# Side-chain chemistry at a minibinder interface with MraZ

The site on the transcriptional regulator MraZ, from the PVC group of bacteria, posed a mixed chemical problem. Aromatic and aliphatic side chains lay beside lysines, a glutamine and exposed backbone, so a binder had to cover nonpolar surface while giving polar groups suitable partners. The structures and every effect on binding described here were computed, not measured.

Target sequence: MHKFFFSGSTATKIDEKGRFVLPQGMRFGLVENGVLEFSLGLGLGGCLAIYRQSDIQRIVAKFQQKSHLGQYQKFFTLFFSTLYQTTCDKIGRVHIPPTLKKAVGITSEIVIAGVLNKIEIWPKKQYDTQLEAVLSGKDVDMNLAKLTEEAFALLEKPEEEMDDA

Starting binder sequence: SEDEALEELEELVDEAEEMAKDGSESNKRKLKTVSSLFTAAATGYFIDGADEDELRAFIAKIKRVLAQ

A model of the two together, with the target as the first chain:
Amino acid sequence: MHKFFFSGSTATKIDEKGRFVLPQGMRFGLVENGVLEFSLGLGLGGCLAIYRQSDIQRIVAKFQQKSHLGQYQKFFTLFFSTLYQTTCDKIGRVHIPPTLKKAVGITSEIVIAGVLNKIEIWPKKQYDTQLEAVLSGKDVDMNLAKLTEEAFALLEKPEEEMDDA
Amino acid sequence: SEDEALEELEELVDEAEEMAKDGSESNKRKLKTVSSLFTAAATGYFIDGADEDELRAFIAKIKRVLAQ
């Protein structure tokens, strides 16, 4: 009945194989029925997000209640086709698929942030820029919306088209 | 209701698509912005647990974009 909520943030680096260490406290919140499995996909505003399996099930159920609306059907097709079910290794390393890494512009430095029901993974520069804009009162919603759509668009295209080579 | 907000949001995207058929750069930019806001709203509602008030905030933003 009680849901573990994710909070706090930490900066870290992705290793040469595209992996980062997920903090132990966040790994604890992803264990369900003794199993550590979760989904990694796009989040809002040009980040990646980690979702619990139970939250994916809830999302599916909510979509099924509204699946008659065509624009939302297109949204869910793209969302689920770019969602990766995965886990971490014994020391907590999570691999970011190259396509997701490219879609959100992750190179080396990231911020791992807990946001209630999910974990967000941000390129550090983007996170710092967004935080600075919020603190200065700038309207960040338009920029985040644009970055979200750009990330989804990149995932829809084959890699060869993204390279234009 | 939430259903009414979801339907209105879809209608606004359809409106932006229809406007962009004129080929103008202004309407093409509006469609791109509206599409981005729709994606954010859908993510918020279906994935992040956003409520009707949050959906209507996105609707208001889209309406402002279309009115520019």

The 68-residue binder met MraZ with two helices. Helix 1 ran along target K66, L69, Q71 and Y72, while helix 2 covered a largely hydrophobic surface that included target Y51, I59, F63, F75 and F79. Each step altered the template, meaning the best design so far, and was compared with it. Changed positions always refer to the binder.

## Step 1. Positions 10 and 14

Helix 1 received E to D at position 10 and D to N at position 14. Binder E10 had rested against target L69 and Q71 and hydrogen-bonded to the backbone of G70 and Q71, while binder D14 had bonded to Q71.

The pair was expected to help and entered the template. The contacts persisted, apart from the bond to G70. A less flexible side chain or reduced negative charge may have contributed, but the changes were not separated.

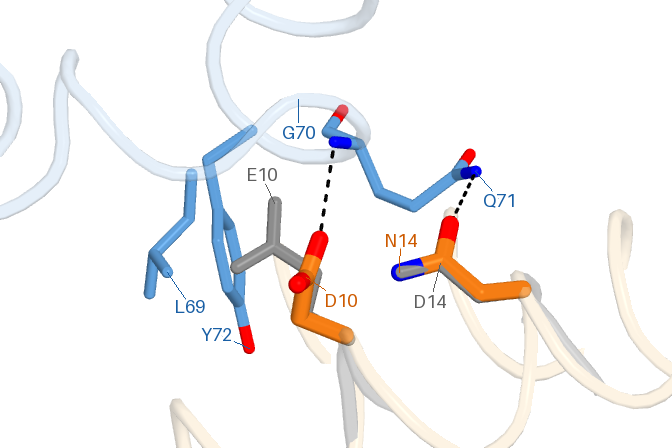
E to D at position 10 and D to N at position 14, with old side chains (gray) overlaid on the new ones (orange) beside target L69, G70, Q71 and Y72 (blue). In every panel, a dashed line is a polar contact in that particular model; the description keeps to bonds found in a majority of the models.

## Step 2. Positions 9 and 61

L to W at position 9 accompanied K to L at position 61. Binder L9, in helix 1, had grazed target Y72, and binder K61, in helix 3, had no lasting target contact.

Together they were expected to hurt greatly, and the template stood. Binder W9 pressed against target Y72, and binder L61 reached target A151, F152 and L155. However, the pose shifted and binder T39 lost target F75, suggesting that the added hydrophobic contacts disturbed the existing fit.

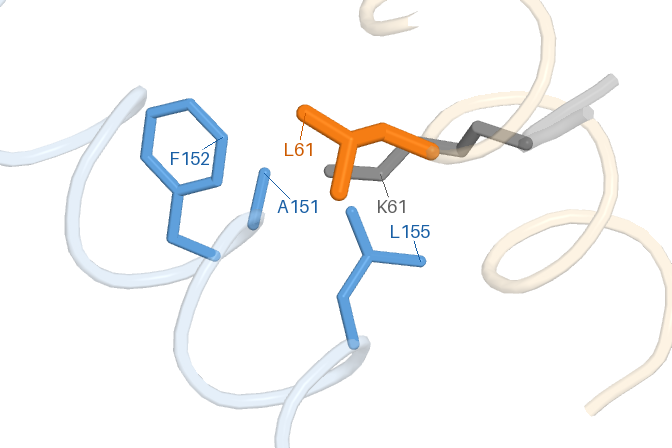
K to L at position 61, with target A151, F152 and L155.

## Step 3. Position 47

The change was I to F at position 47 in helix 2, where isoleucine had nestled among target Y51, I59, F75 and F79.

This was expected to hurt and was dropped. Phenylalanine touched the same residues, and binder D10 gained a hydrogen bond to the target G70 backbone, so the contacts did not explain the result. A flat ring may have fitted less well than a branched chain.

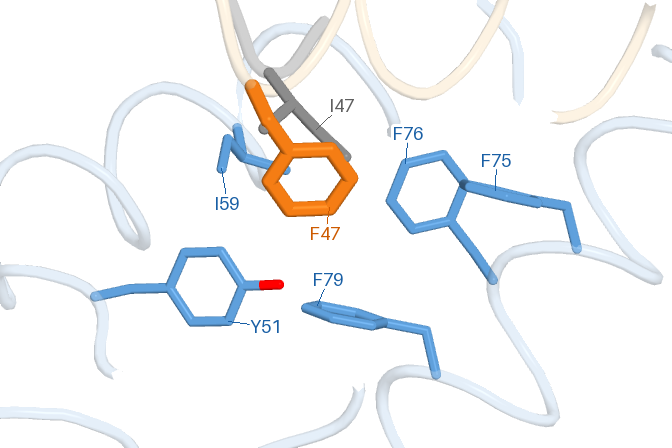
I to F at position 47, with target Y51, I59, F75, F76 and F79.

## Step 4. Positions 35 and 43

Helix 2 received S to E at position 35 and T to M at position 43. Binder S35 had lacked a steady partner, and T43 had touched only target L44.

The combination, expected to help, became the template. Binder M43 spread across target G43, L44, F75, F79 and F152, while binder T33 and S36 gained target M142 and A145, respectively. Binder E35 lay near the like-charged target E149, so methionine's longer nonpolar reach was the more plausible benefit, although it was not tested alone.

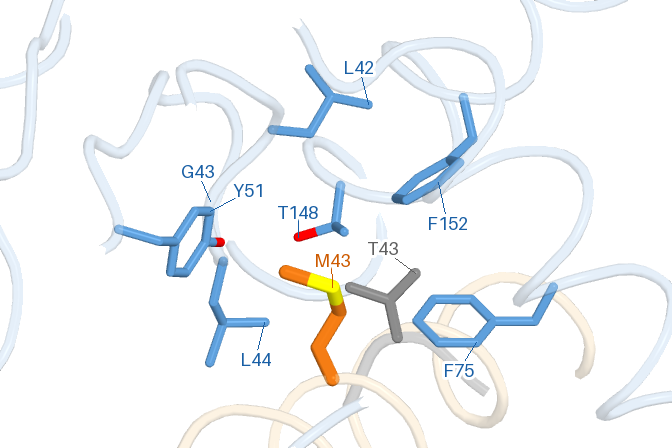
T to M at position 43, with target residues including G43, L44, F75 and F152.

## Step 5. Position 47

I to F at position 47 recurred, now beside binder M43. Here isoleucine had contacted target Y51, I59 and F79.

The change was again expected to hurt, and isoleucine stayed. The ring added target F75, but binder M43 lost target F79. The neighbors may have competed for space, though poor ring fit would better account for both steps.

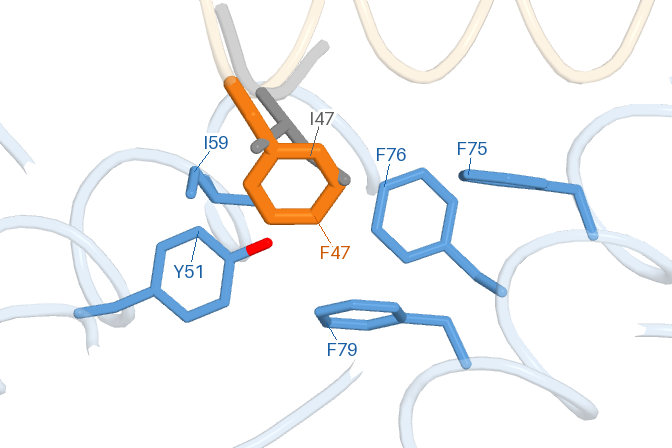
I to F at position 47, among target Y51, I59, F75, F76 and F79.

## Step 6. Position 3

D to E at position 3 lengthened an acid near the start of helix 1 that had formed a salt bridge with target K66.

Little difference was expected, and the template kept aspartate. Glutamate made the same bridge, probably because the flexible lysine could meet either length.

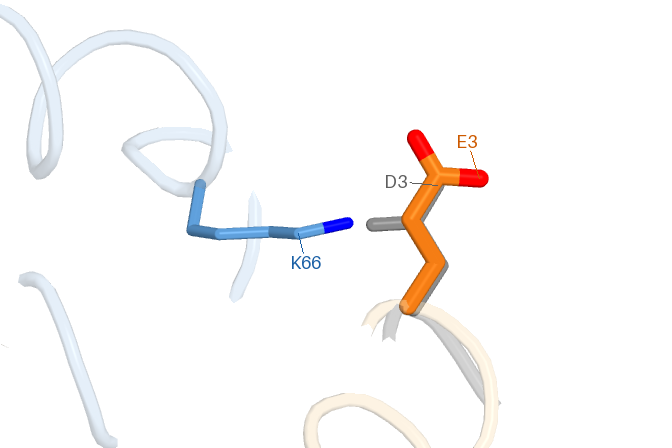
D to E at position 3, with target K66.

## Step 7. Positions 6 and 14

L to W at position 6 came with N to Q at position 14. Binder L6 had lain against target K66 and Y72, its backbone hydrogen-bonding to Y72, and binder N14 had bonded to target Q71.

These changes were expected to hurt considerably, and neither was kept. Tryptophan retained both partners and a hydrogen bond to Y72, but binder Q14 disengaged and binder A42 lost target Y72. Crowding by the indole, loss of the Q71 bond, or both could have been responsible.

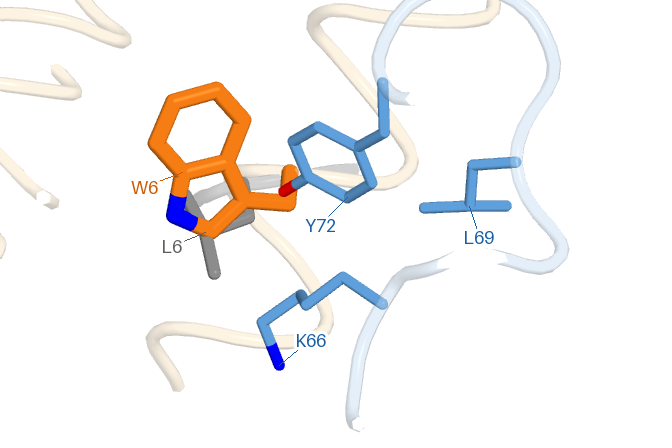
L to W at position 6, with target K66, L69 and Y72.

## Step 8. Positions 35 and 42

This step combined E to Y at position 35 with A to Y at position 42. Binder E35 had sat near target E149, and binder A42 against target Y72 and F75.

Expected to hurt badly, the pair was discarded. Binder Y35 found no stable partner, while Y42 kept alanine's neighbors. Elsewhere, binder L6 lost its backbone bond to target Y72, and binder D10 and T33 lost target L69 and M142, respectively. A ring replacing a methyl group may have wedged the surfaces apart.

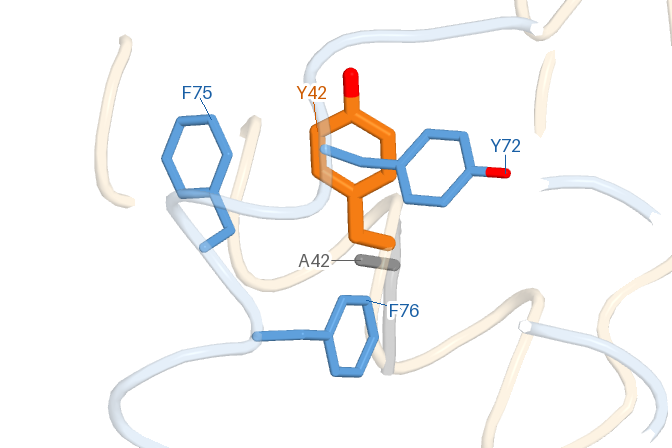
A to Y at position 42, with the old binder overlaid on the new pose beside target Y72, F75 and F76.

## Step 9. Positions 10 and 35

D to Q at position 10 was paired with E to K at position 35. Binder D10 had touched target L69 and Q71 and bonded to the Q71 backbone, while binder E35 had faced target E149.

They were expected to hurt, leaving the template unchanged. Glutamine added a bond to the target G70 backbone, and lysine only brushed E149. The contacts offered no clear explanation, since a bond was gained and a like-charge pairing removed.

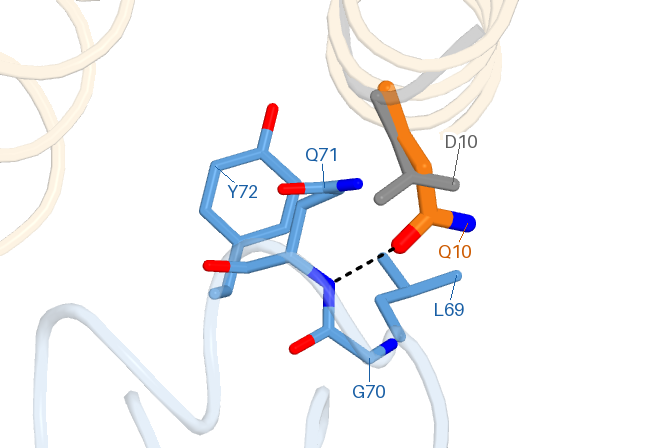
D to Q at position 10, with target L69, G70, Q71 and Y72.

## Step 10. Position 35

E to N at position 35 removed the binder's negative charge beside target E149.

It was expected neither to help nor to hurt, so glutamate remained. Asparagine made only glancing contact with E149, suggesting that the apparent repulsion had cost little.

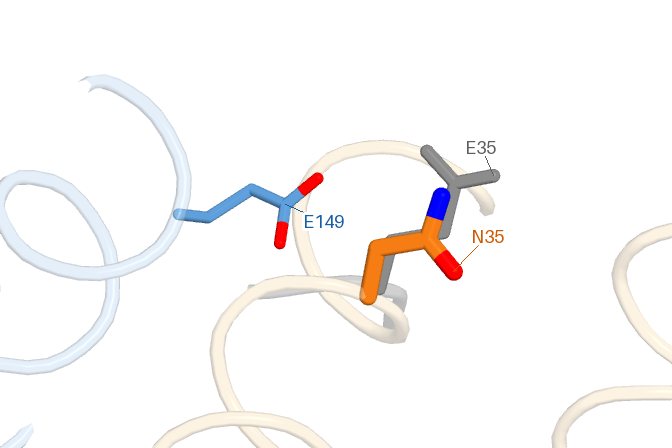
E to N at position 35, with target E149.

## Step 11. Position 7

E to F at position 7 replaced a helix 1 residue that had leaned on target L69.

No appreciable effect was expected, and the change was not adopted. The ring touched the same leucine and nothing more, perhaps remaining too exposed for its hydrophobicity to matter.

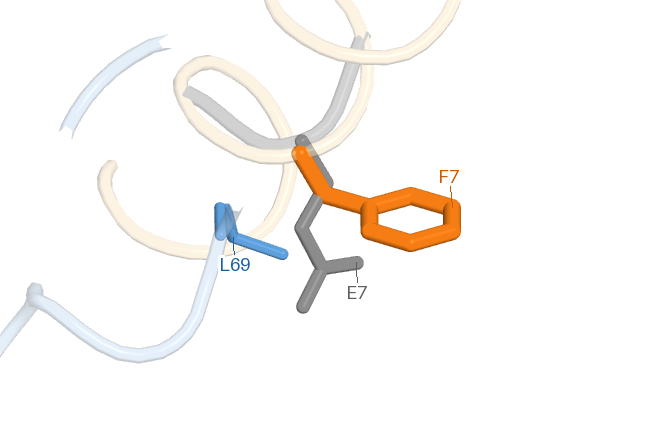
E to F at position 7, with target L69.

## Step 12. Positions 10 and 36

D to E at position 10 accompanied S to W at position 36. Binder D10 had contacted target L69 and Q71, and binder S36 had rested on target A145 and E149.

This combination was expected to hurt and was set aside. Glutamate regained the bond to the target G70 backbone, and tryptophan added target K146, gains that did not explain the outcome. A preference for the shorter aspartate would fit steps 1, 9 and 12, but each included another change.

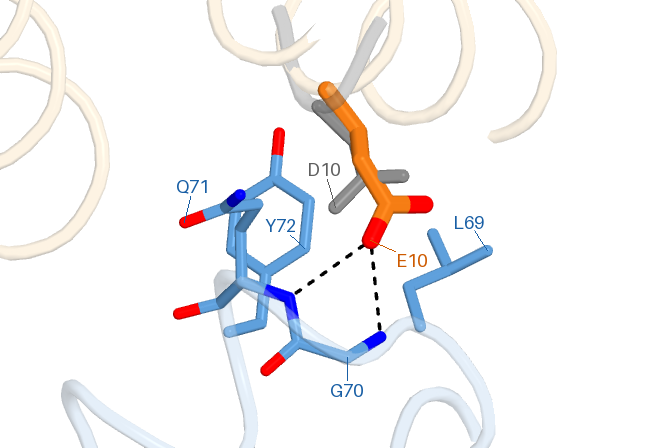
D to E at position 10, with target L69, G70, Q71 and Y72.

## Step 13. Positions 9 and 38

The changes were L to F at position 9 and F to L at position 38. Binder L9 had skimmed target Y72, whereas binder F38, in helix 2, had lain against both Q71 and Y72.

The exchange was expected to hurt severely and was rejected. Binder F9 engaged Y72, but L38 lost steady contact and the pose moved. The backbone of binder A50 bonded to target K62, while binder D10, T33 and E35 left target L69, M142 and E149, respectively. A ring on helix 1 apparently could not substitute for the one on helix 2.

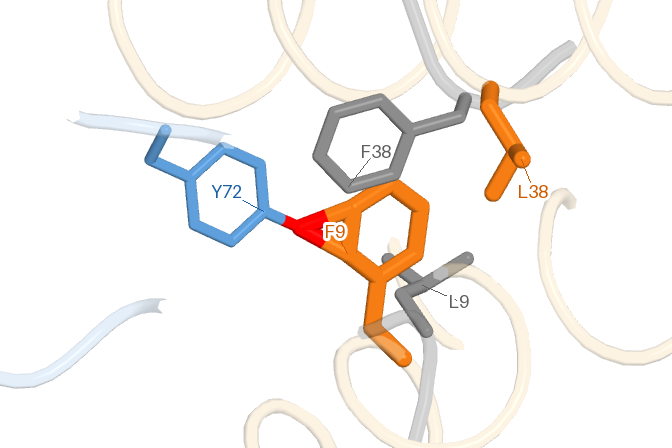
F to L at position 38 and L to F at position 9, with the old binder overlaid on the new pose beside target Y72.

## Step 14. Positions 45 and 46

Helix 2 received Y to E at position 45 and F to W at position 46. Binder Y45 had touched target K62 and bonded to it through the binder backbone. Binder F46 had sat among target K62, F63, K66, Y72 and F76.

The pair was expected to hurt greatly, and the template stood. Glutamate kept only the backbone bond, and tryptophan traded target K66 and F76 for I59 and F75. Binder I47 gained target K118, but binder L6 lost its bond to target Y72, and binder E35 and A40 left target E149 and A145. An oversized indole or the lost tyrosine packing may have been responsible.

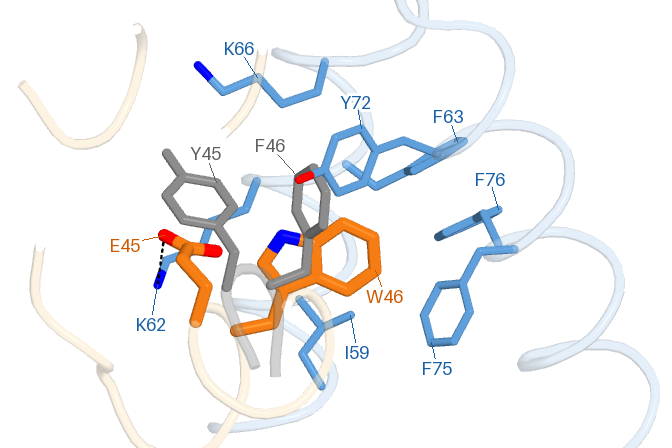
F to W at position 46 and Y to E at position 45, with target residues including K62, F63, K66, Y72 and F76.

## Step 15. Position 37

L to F at position 37 enlarged a helix 2 side chain that had touched target M142.

The expected effect was neutral, and leucine was retained. Phenylalanine also reached target A145, but extra contact away from the aromatic center seemed to count for little.

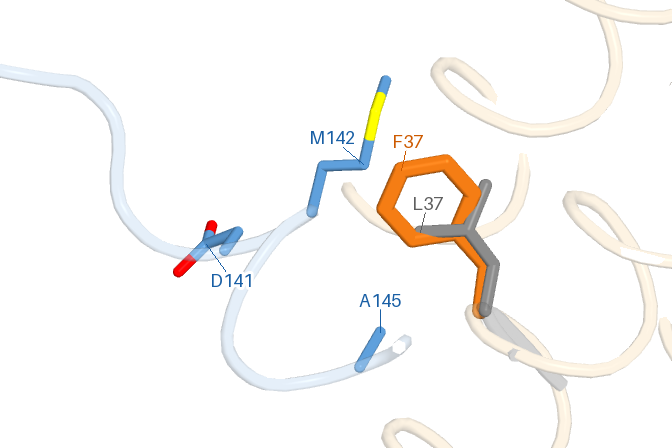
L to F at position 37, with target D141, M142 and A145.

## Step 16. Position 43

M to Y at position 43 replaced the methionine that had spanned target G43, L44, F75, F79 and F152.

Tyrosine was expected to help and joined the template. It kept target G43, L44 and F75, gave up F79 and F152, reached K118 and hydrogen-bonded to Y51. A rigid ring with a hydroxyl tip probably suited a hydrophobic pocket that also offered a polar partner.

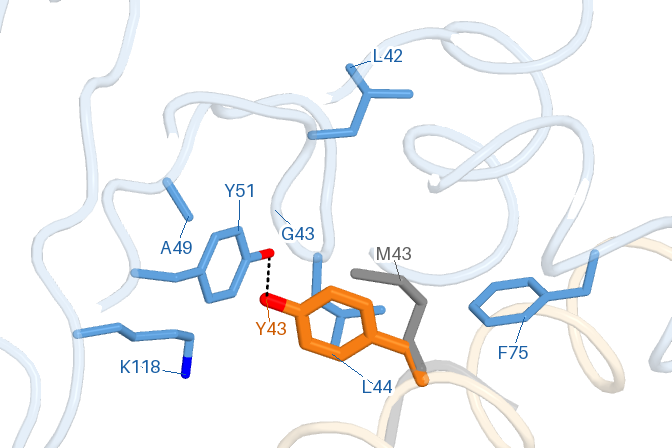
M to Y at position 43, with target residues including G43, L44, Y51, F75 and K118.

## The resulting design

The best design came from step 16: SEDEALEELDELVNEAEEMAKDGSESNKRKLKTVESLFTAAAYGYFIDGADEDELRAFIAKIKRVLAQ

It carried D10, N14, E35 and Y43 and was predicted to be far better than the starting binder, with a confidently modelled interface.

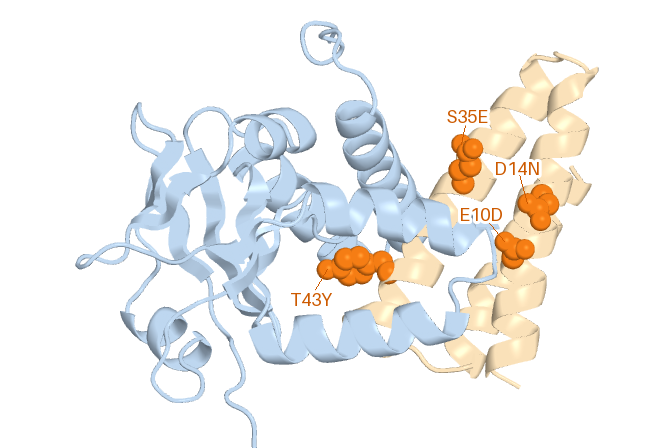
The whole final complex, with the target pale blue, the binder pale orange and side chains that differ from the start as orange spheres.

## What the predictions favored

The predictions favored a closely fitted hydrophobic face on helix 2. Binder F38 covered target Q71 and Y72, the small binder A42 met target Y72 and F75, and binder Y45 and F46 flanked target K62, with F46 extending to F63 and F76. These binder residues were altered only in paired changes, so their individual importance remained inferred. Single changes supported isoleucine over phenylalanine at position 47 and, at position 43, tyrosine with its bond to target Y51 over methionine.

Around this core, the favored design placed binder L6 against target Y72 and the short polar binder residues D10 and N14 at target Q71. Binder acids D3, E17 and D48 paired with target K66, K74 and K118, respectively. Either acid served at position 3, while positions 17 and 48 were never varied. Positions 7, 35 and 37 tolerated the single changes tried without benefit.

The predictions disfavored designs that added bulky rings at positions 6, 9 or 42, enlarged the ring at 46 or removed the one at 38, all near target Y72. Additional contacts were a poor guide by themselves, and the favored side chains appeared to be those that matched the local shape and polarity without displacing their neighbors.